Researcher: The target is a bacterial SnoaL-like domain-containing protein: MLKELTERYIKVFGEKDLNSVSLLFDDDFVLEDPIVKRVEGKSKSLEIVKNIFNSCDKLSFSAKNIYMEDDITIIEFVLVLDKQRLEGVDIIKWENEKMKELRAYLDIPKG

The starting minibinder is: SEEARKIVKKLLKKLEKFMEKAYGEPPEKALKEMKEIEKDLKELVKLIENKEERKRVLIGVVLAKFQARQFAKRPDPRFREIYERLKKILKEIQ

Modelled complex:
Amino acid sequence: MLKELTERYIKVFGEKDLNSVSLLFDDDFVLEDPIVKRVEGKSKSLEIVKNIFNSCDKLSFSAKNIYMEDDITIIEFVLVLDKQRLEGVDIIKWENEKMKELRAYLDIPKG
Amino acid sequence: SEEARKIVKKLLKKLEKFMEKAYGEPPEKALKEMKEIEKDLKELVKLIENKEERKRVLIGVVLAKFQARQFAKRPDPRFREIYERLKKILKEIQ
């Protein structure tokens, strides 16, 4: 159940499908990562996603592993924005088959 | 439980070994070692009865594995700190 929802998030994010990503976010969704800090609300979070999609021509988003426990899923991912490759971890809390929170950890290159 | 403590000891040993020698290793060797860590993690989570503790352990080990990989790519003393936090979390389960 949550694995399939998580795989759908990965798929539609990789396709730059903002509308389908939006359908997965809860109205009170919170996005948290070391760059944007904490973004509260579906609308503000979708603006961040939209900016990511607009920042590149080619986007690839894939999972090295997906873990599930109770109401969370964890993605060990590879994100490629054109030629820039990032690895990271997304920790997603689910409620009512919607994403309530996504906490991201990224491998940020030094200087 | 005793089974969980055995897996915790195994996980800690594998993570320390990975931190000591993963820098500069060929990618296929590093991947194989990471898969062993992943296997032990899955076993550990099954042995923990409390849901909140299972989530905390799962998150902690995945993040430590990620940070250990970052340390192997770019040695940085600050990444060592995160590894020590994971050791503490895993020892609390014992």

Modeller: All structures and outcomes here are computed rather than measured, so real binding may differ.

Researcher: Does p.Arg54Ala/p.Leu58Ile/p.Phe66Tyr reduce affinity? On the binder's third helix, Arg54 forms a salt bridge with target Glu69, Leu58 touches target Tyr67 and Ile74, and Phe66 covers target Glu87 to Val89 and Tyr105 to Asp107.

Modeller: Yes, predicted affinity drops sharply, and no reliable pose emerges. The lost salt bridge may matter, but three contacts change together. The starting design remains the reference.

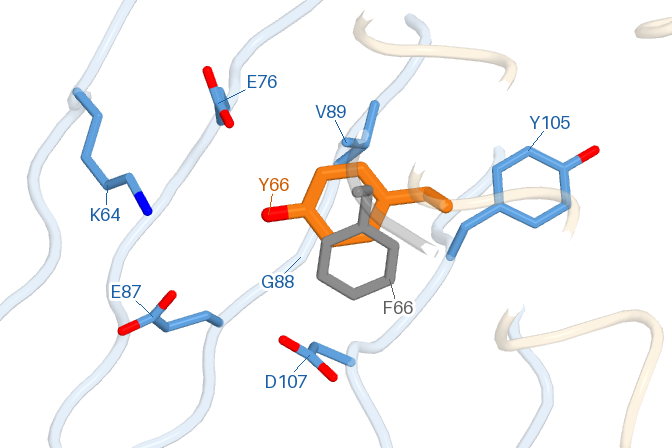
Binder p.Phe66Tyr near target Val89 and Tyr105, with the old side chain gray, the new one orange and target residues blue. Only one of the repeated predictions is pictured each time, with dashes for its possible hydrogen bonds; some don't hold up in repeat predictions, and the text doesn't count them.

Researcher: Describe the effect of p.Leu58Val/p.Phe66Met/p.Arg74Val/p.Asp76Glu. Besides those contacts at 58 and 66, binder Arg74 rests on target Pro109, while loop residue Asp76 has no partner.

Modeller: Predicted affinity falls, so the reference stays. Val58 meets target Glu69 instead of Tyr67 and Ile74, Met66 covers fewer residues, Val74 loses contact, and Glu76 grazes target Ile108. Reduced hydrophobic coverage is a plausible cause.

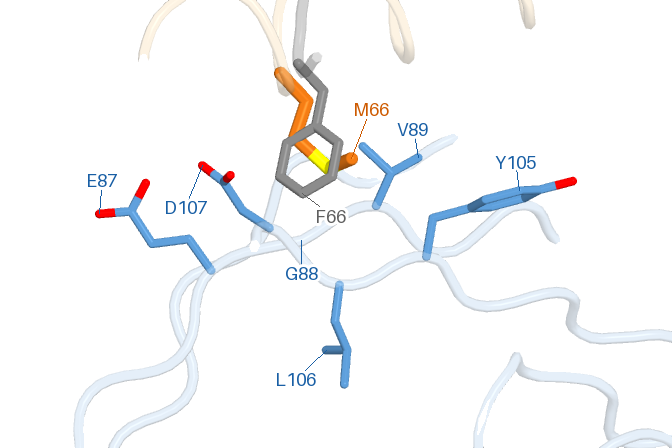
Binder p.Phe66Met near target Val89 and Tyr105.

Researcher: Imagine the reference with p.Leu31Lys/p.Lys65Gly/p.Phe79Met. Of these, only Lys65 engages the target, pairing with its Glu76. How would affinity compare?

Modeller: It is predicted to be comparable, and the reference stands. None of the new residues makes contact, but binder Arg69 switches from target Glu87 to Glu76, perhaps covering for the missing lysine.

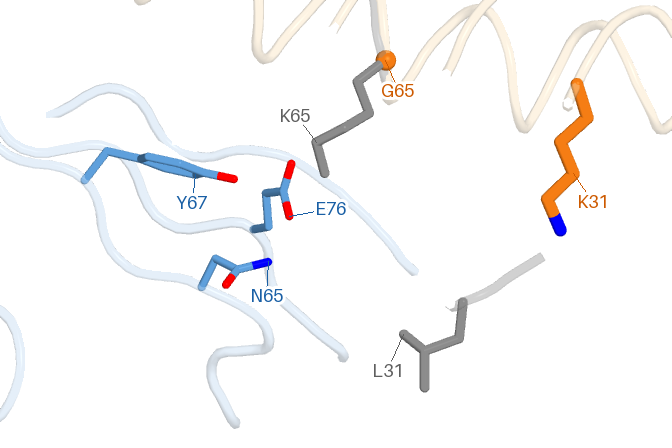
Binder p.Lys65Gly/p.Leu31Lys with target Tyr67 and Glu76.

Researcher: Does p.Val45Thr/p.Lys51Asp/p.Lys55Arg reduce affinity? Binder Val45 and Lys51 brush target Glu69 and Asp70 respectively, and Lys55 pairs with target Asp70 and Asp71.

Modeller: Yes, predicted affinity plunges, with no dependable pose, so we keep the reference. Asp51 would bring negative charge to an acidic patch, and arginine may fit differently from lysine despite sharing its charge.

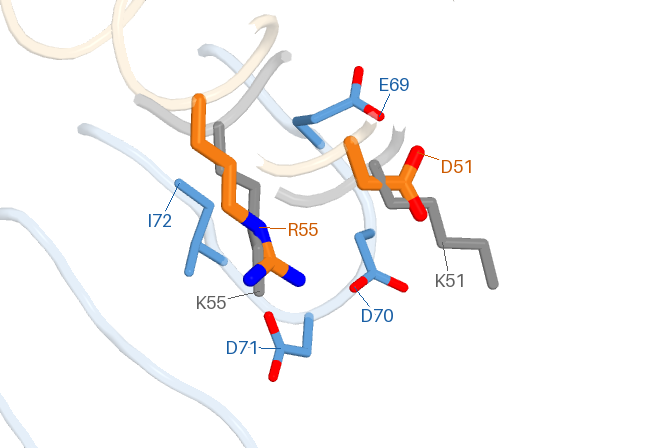
Binder p.Lys55Arg/p.Lys51Asp overlaid on the earlier pose, near target Asp70 and Asp71.

Researcher: Describe the effect of p.Arg54Gln/p.Phe66Met/p.Arg69Asn. The binder's arginines pair with target Glu69 and Glu87, and Phe66 lies over the target's strands.

Modeller: Predicted affinity falls steeply, the pose is uncertain, and the reference holds. An earlier design with Met66 still docks, which casts suspicion on the neutral amides replacing two salt bridges.

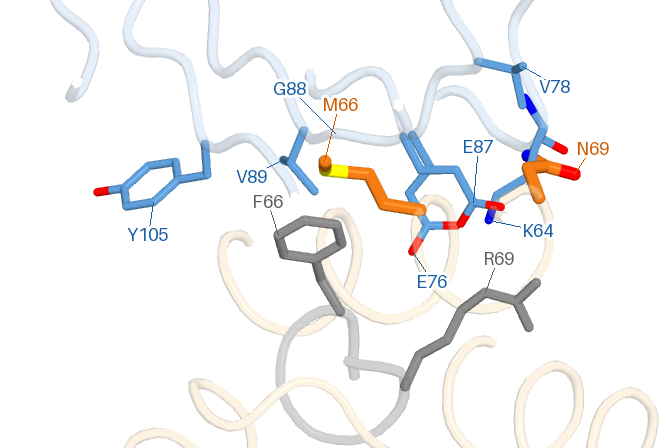
Binder p.Phe66Met/p.Arg69Asn overlaid on the earlier pose, near target Glu87 and Val89.

Researcher: Imagine p.Ala22Lys/p.Arg74Lys/p.Pro75Tyr. Binder Arg74 touches target Pro109, while loop residue Ala22 and helical Pro75 touch nothing on the target. How does it compare?

Modeller: Predicted affinity is much higher, making this the new reference. Lys22 reaches target Ile35, Lys74 pairs with target Asp107 and hydrogen-bonds to the Ile108 backbone, and Tyr75 skims target Lys110. Removing proline may also steady the helix, though no substitution earns the credit alone.

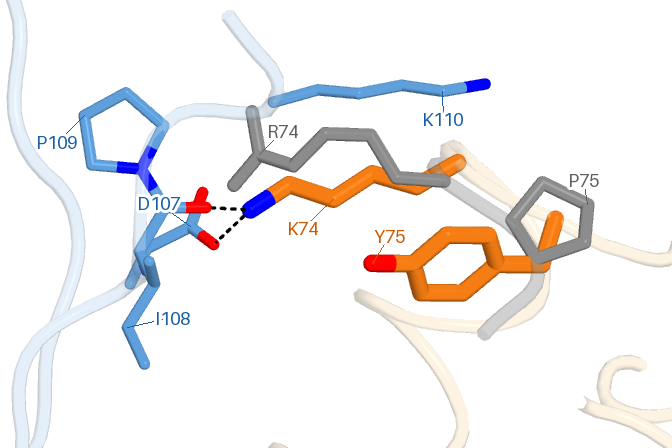
Binder p.Arg74Lys/p.Pro75Tyr near target Asp107, Ile108 and Lys110.

Researcher: Does p.Leu58Arg/p.Val62Ile/p.Phe66Leu/p.Leu90Gln reduce affinity? Binder Leu58, Val62 and fourth-helix Leu90 all touch target Tyr67, the first two also meet Ile74, and Phe66 lies against target Val89.

Modeller: Yes, the predicted loss is large, without a credible pose. Arginine and glutamine probably suit this hydrophobic patch poorly. The reference is unchanged.

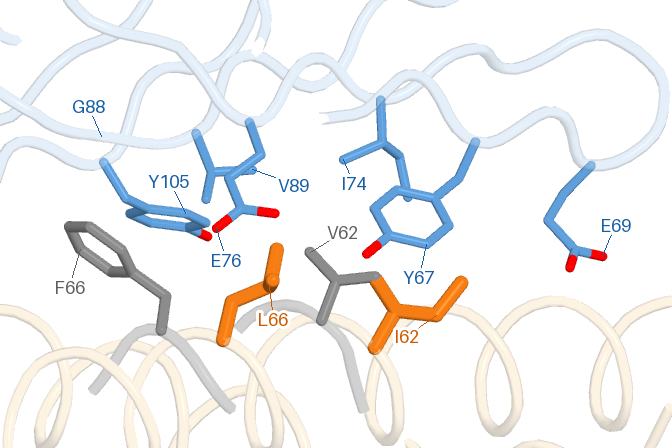
Binder p.Phe66Leu/p.Val62Ile near target Tyr67, Ile74 and Val89.

Researcher: Describe the effect of p.Arg54Ile/p.Arg69Ile, replacing the binder's partners for target Glu69 and Glu87.

Modeller: Predicted affinity collapses and no clear pose remains, so the reference stays. Isoleucine cannot pair with either carboxylate. Both losses may contribute, even with Phe66 intact.

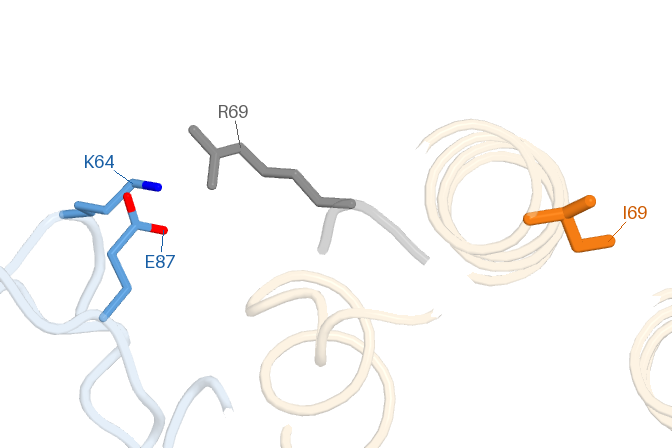
Binder p.Arg69Ile overlaid on the earlier pose, near target Lys64 and Glu87.

Researcher: Imagine p.Arg54Met/p.Lys74Glu/p.Tyr75Phe. Binder Arg54 and Lys74 pair with target Glu69 and Asp107, and Tyr75 grazes target Lys110. How does it compare?

Modeller: Predicted affinity is far lower, with no trustworthy pose, and we retain the reference. Methionine offers length without charge, while Glu74 would likely repel target Asp107.

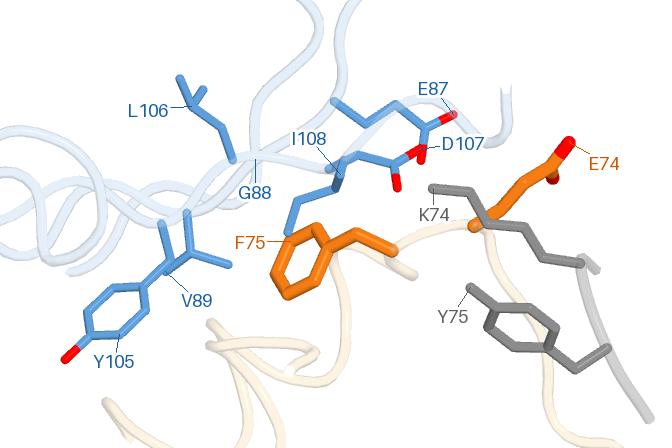
Binder p.Lys74Glu/p.Tyr75Phe overlaid on the earlier pose, near target Asp107 and Ile108.

Researcher: Does p.Phe66His/p.Glu92Lys reduce affinity? Binder Phe66 touches target Glu87, Gly88, Val89 and Asp107, while Glu92 on the fourth helix has no target partner.

Modeller: No, predicted affinity increases, and this becomes the reference. His66 keeps those contacts and hydrogen-bonds to Asp107, so a small polar ring seems suited to this partly acidic surface. Binder Glu16 and Met19 also gain contact with target Tyr105. Lys92 makes none, but could contribute indirectly.

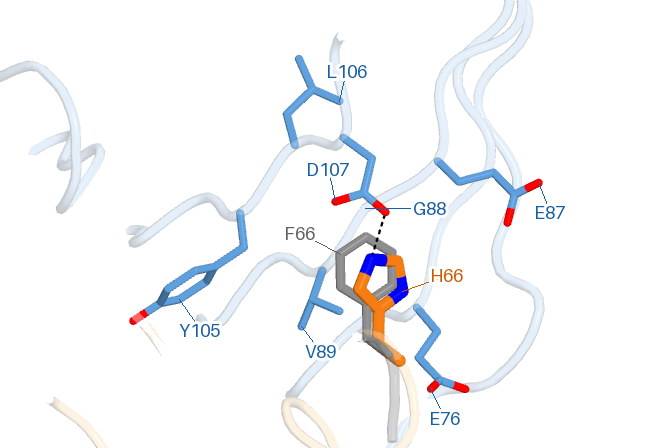
Binder p.Phe66His near target Glu87, Val89 and Asp107.

Researcher: Describe the effect of p.Glu16Phe/p.Leu58Asp. Glu16, on the binder's first helix, pairs with target Arg103 and hydrogen-bonds to Tyr105; Leu58 touches target Ile74.

Modeller: Predicted affinity drops heavily, leaving no convincing pose, so neither is kept. Phenylalanine cannot make those polar bonds, and aspartate would put charge against a hydrophobic residue.

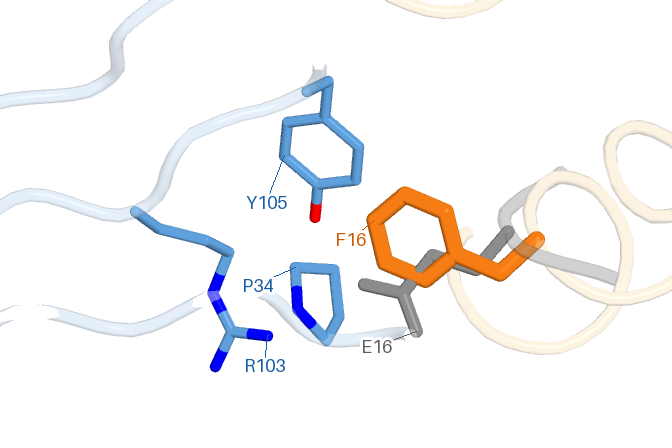
Binder p.Glu16Phe overlaid on the earlier pose, near target Arg103 and Tyr105.

Researcher: Imagine p.Lys55Met/p.Lys65Ile/p.His66Tyr. The binder's lysines pair with target Asp71 and Glu76, and His66 bonds to target Asp107. How does it compare?

Modeller: Predicted affinity is much lower, and the reference holds. Met55 touches target Glu69 and Ile72, Ile65 grazes target Glu76, and Tyr66 hydrogen-bonds to the target backbone at Glu87 and Asp107. Since losing Lys65 is tolerated in an earlier design, the missing charge at 55 or the bulkier ring seems likelier to blame.

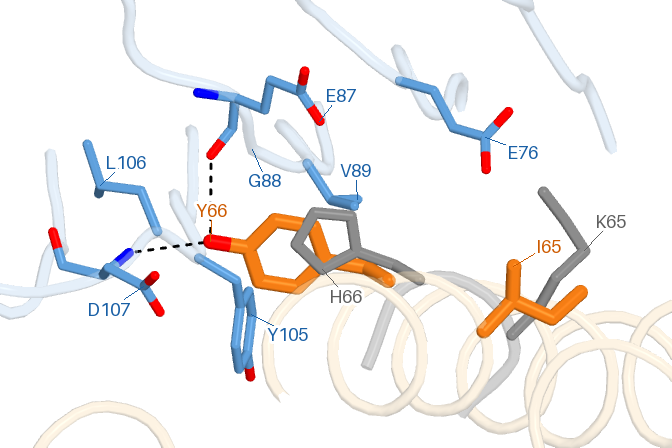
Binder p.His66Tyr/p.Lys65Ile near target Glu76, Glu87 and Asp107.

Researcher: Does p.Lys22Glu/p.Arg69Tyr reduce affinity? Binder Lys22 now brushes target Lys110, and Arg69 pairs with target Glu87 beside the like-charged Lys64.

Modeller: No, predicted affinity seems steady, and the reference stays. Glu22 makes no contact, Tyr69 lightly touches Lys64 and Glu87, and binder Gln70 moves its hydrogen bond from target Asp107 to Glu87. Relieved repulsion may offset the lost bridge. That points toward Arg54 in the designs replacing both arginines.

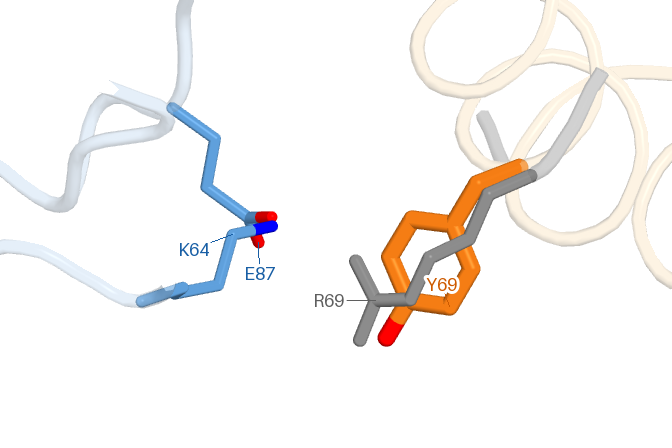
Binder p.Arg69Tyr near target Lys64 and Glu87.

Researcher: Describe the effect of p.Met19Val/p.Val62Ile/p.Leu63Glu/p.Lys65Met. Binder Met19 touches target Tyr105, Val62 meets target Tyr67 and Ile74, Leu63 meets target Val89 and Tyr105, and Lys65 pairs with target Glu76.

Modeller: Predicted affinity falls sharply, so none is kept. The pose shifts: Glu63 bonds to target Arg103 and Tyr105, while Val19 and binder Glu16 lose Tyr105. Ile62 adds target Val89, and Met65 only skims its neighbours. The new salt bridge apparently cannot repay the disturbed packing.

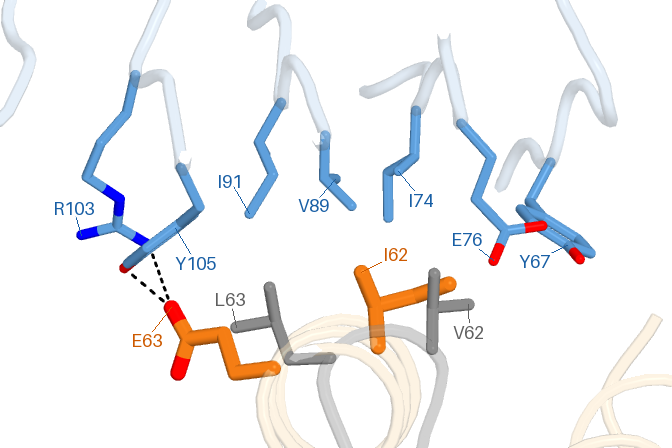
Binder p.Val62Ile/p.Leu63Glu near target Val89, Arg103 and Tyr105.

Researcher: Imagine p.Ile59Phe/p.Gln70Asn. Binder Ile59 sits against target Ile72 and Ile91, and Gln70 touches and hydrogen-bonds to target Asp107. How does it compare?

Modeller: Predicted affinity is lower, leaving the reference in place. Phe59 leaves Ile72 for target Ile74, Val89, Ile91 and Tyr105, while Asn70 keeps only the hydrogen bond. The ring may fit less snugly, but the contacts do not clearly explain the decline.

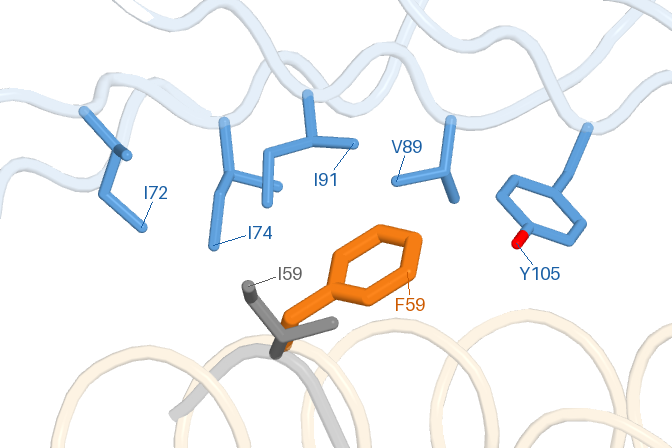
Binder p.Ile59Phe near target Ile72, Ile91 and Tyr105.

Researcher: Does p.Glu16Leu/p.Glu20Val/p.Arg54Trp/p.Lys65Asn reduce affinity? Binder Glu16, Arg54 and Lys65 pair with target Arg103, Glu69 and Glu76, and Glu20 touches target Ile35.

Modeller: Yes, the predicted drop is severe, with no settled pose, and the reference remains. Removing salt bridges from two helices together probably costs too much.

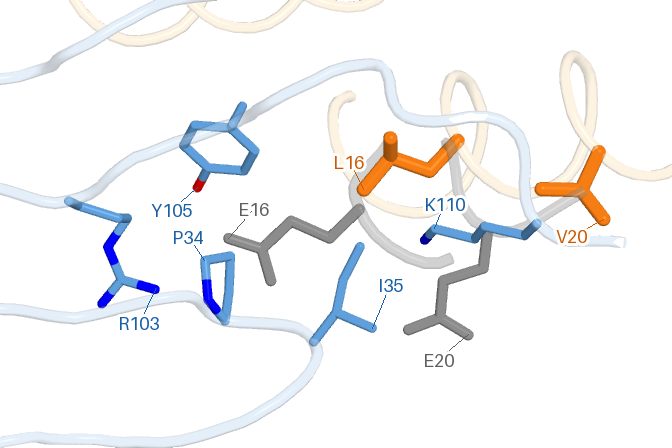
Binder p.Glu16Leu/p.Glu20Val overlaid on the earlier pose, near target Ile35 and Arg103.

Researcher: Describe the effect of p.Gly24Glu/p.Arg56Glu/p.Phe71Ile/p.Glu81Lys. None of these binder residues steadily touches the target; Gly24 is in a loop and the rest are helical.

Modeller: Predicted affinity rises, giving a new reference. Glu24 forms a salt bridge with target Lys110. That is the likeliest explanation, although the other three, still out of contact, could affect the binder's fold.

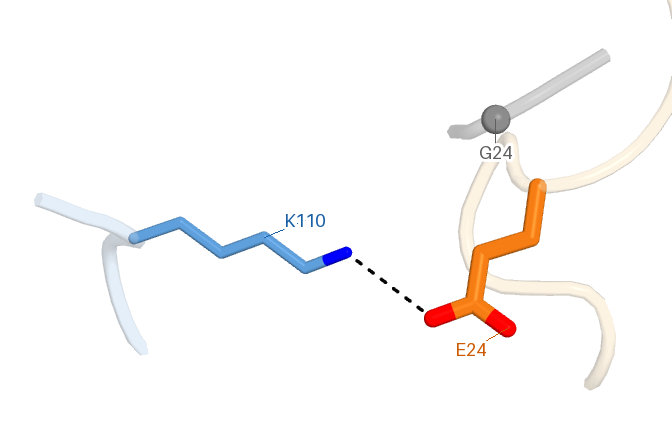
Binder p.Gly24Glu near target Lys110, with the old binder overlaid on the new pose.

Researcher: Imagine p.Glu20Lys/p.Glu24Ile/p.Leu58Val/p.Arg69Gln. Binder Glu20 grazes target Pro34, Leu58 touches target Ile74, and Glu24 and Arg69 pair with target Lys110 and Glu87. How does it compare?

Modeller: Predicted affinity is lower, so the reference stands. Lys20 hydrogen-bonds to the Pro34 backbone, but Ile24 and Gln69 lose their salt bridges, and Val58 again trades target Ile74 for Glu69. Those losses probably outweigh the gain.

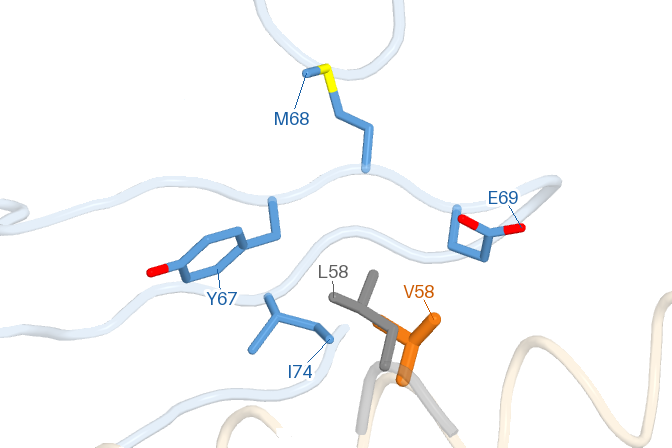
Binder p.Leu58Val near target Glu69 and Ile74.

Researcher: Which design is best overall?

Modeller: The one combining p.Ala22Lys/p.Arg74Lys/p.Pro75Tyr, p.Phe66His/p.Glu92Lys and p.Gly24Glu/p.Arg56Glu/p.Phe71Ile/p.Glu81Lys. It has a confidently modelled interface and far higher predicted affinity than the start: SEEARKIVKKLLKKLEKFMEKKYEEPPEKALKEMKEIEKDLKELVKLIENKEERKEVLIGVVLAKHQARQIAKKYDPRFRKIYERLKKILKKIQ

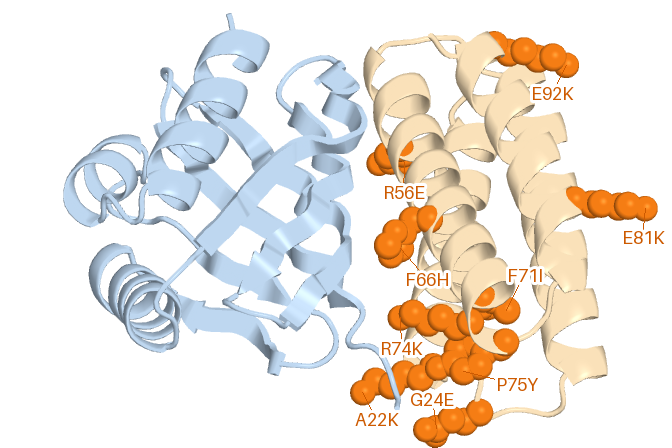
The final complex, with the target pale blue, the binder pale orange and side chains differing from the start as orange spheres.

Researcher: What does this target want from a binder?

Modeller: The predictions favor a helix laying aliphatic Leu58, Ile59, Val62 and Leu63 across the target's Tyr67, Ile72, Ile74, Val89, Ile91 and Tyr105. At one end, they favor positive Arg54 and Lys55 facing target Glu69 and Asp71; at the other, His66 and Gln70 hydrogen-bonding to target Asp107. Binder Glu16 and Glu24 complement target Arg103 and Lys110, with Met19 against target Tyr105. Binder positions 65 and 69 seem more forgiving.

Because substitutions come in groups, individual roles remain inferences. Still, the predictions argue against replacing Arg54, resizing or charging the aliphatic residues, and placing acids opposite the target's acidic patches.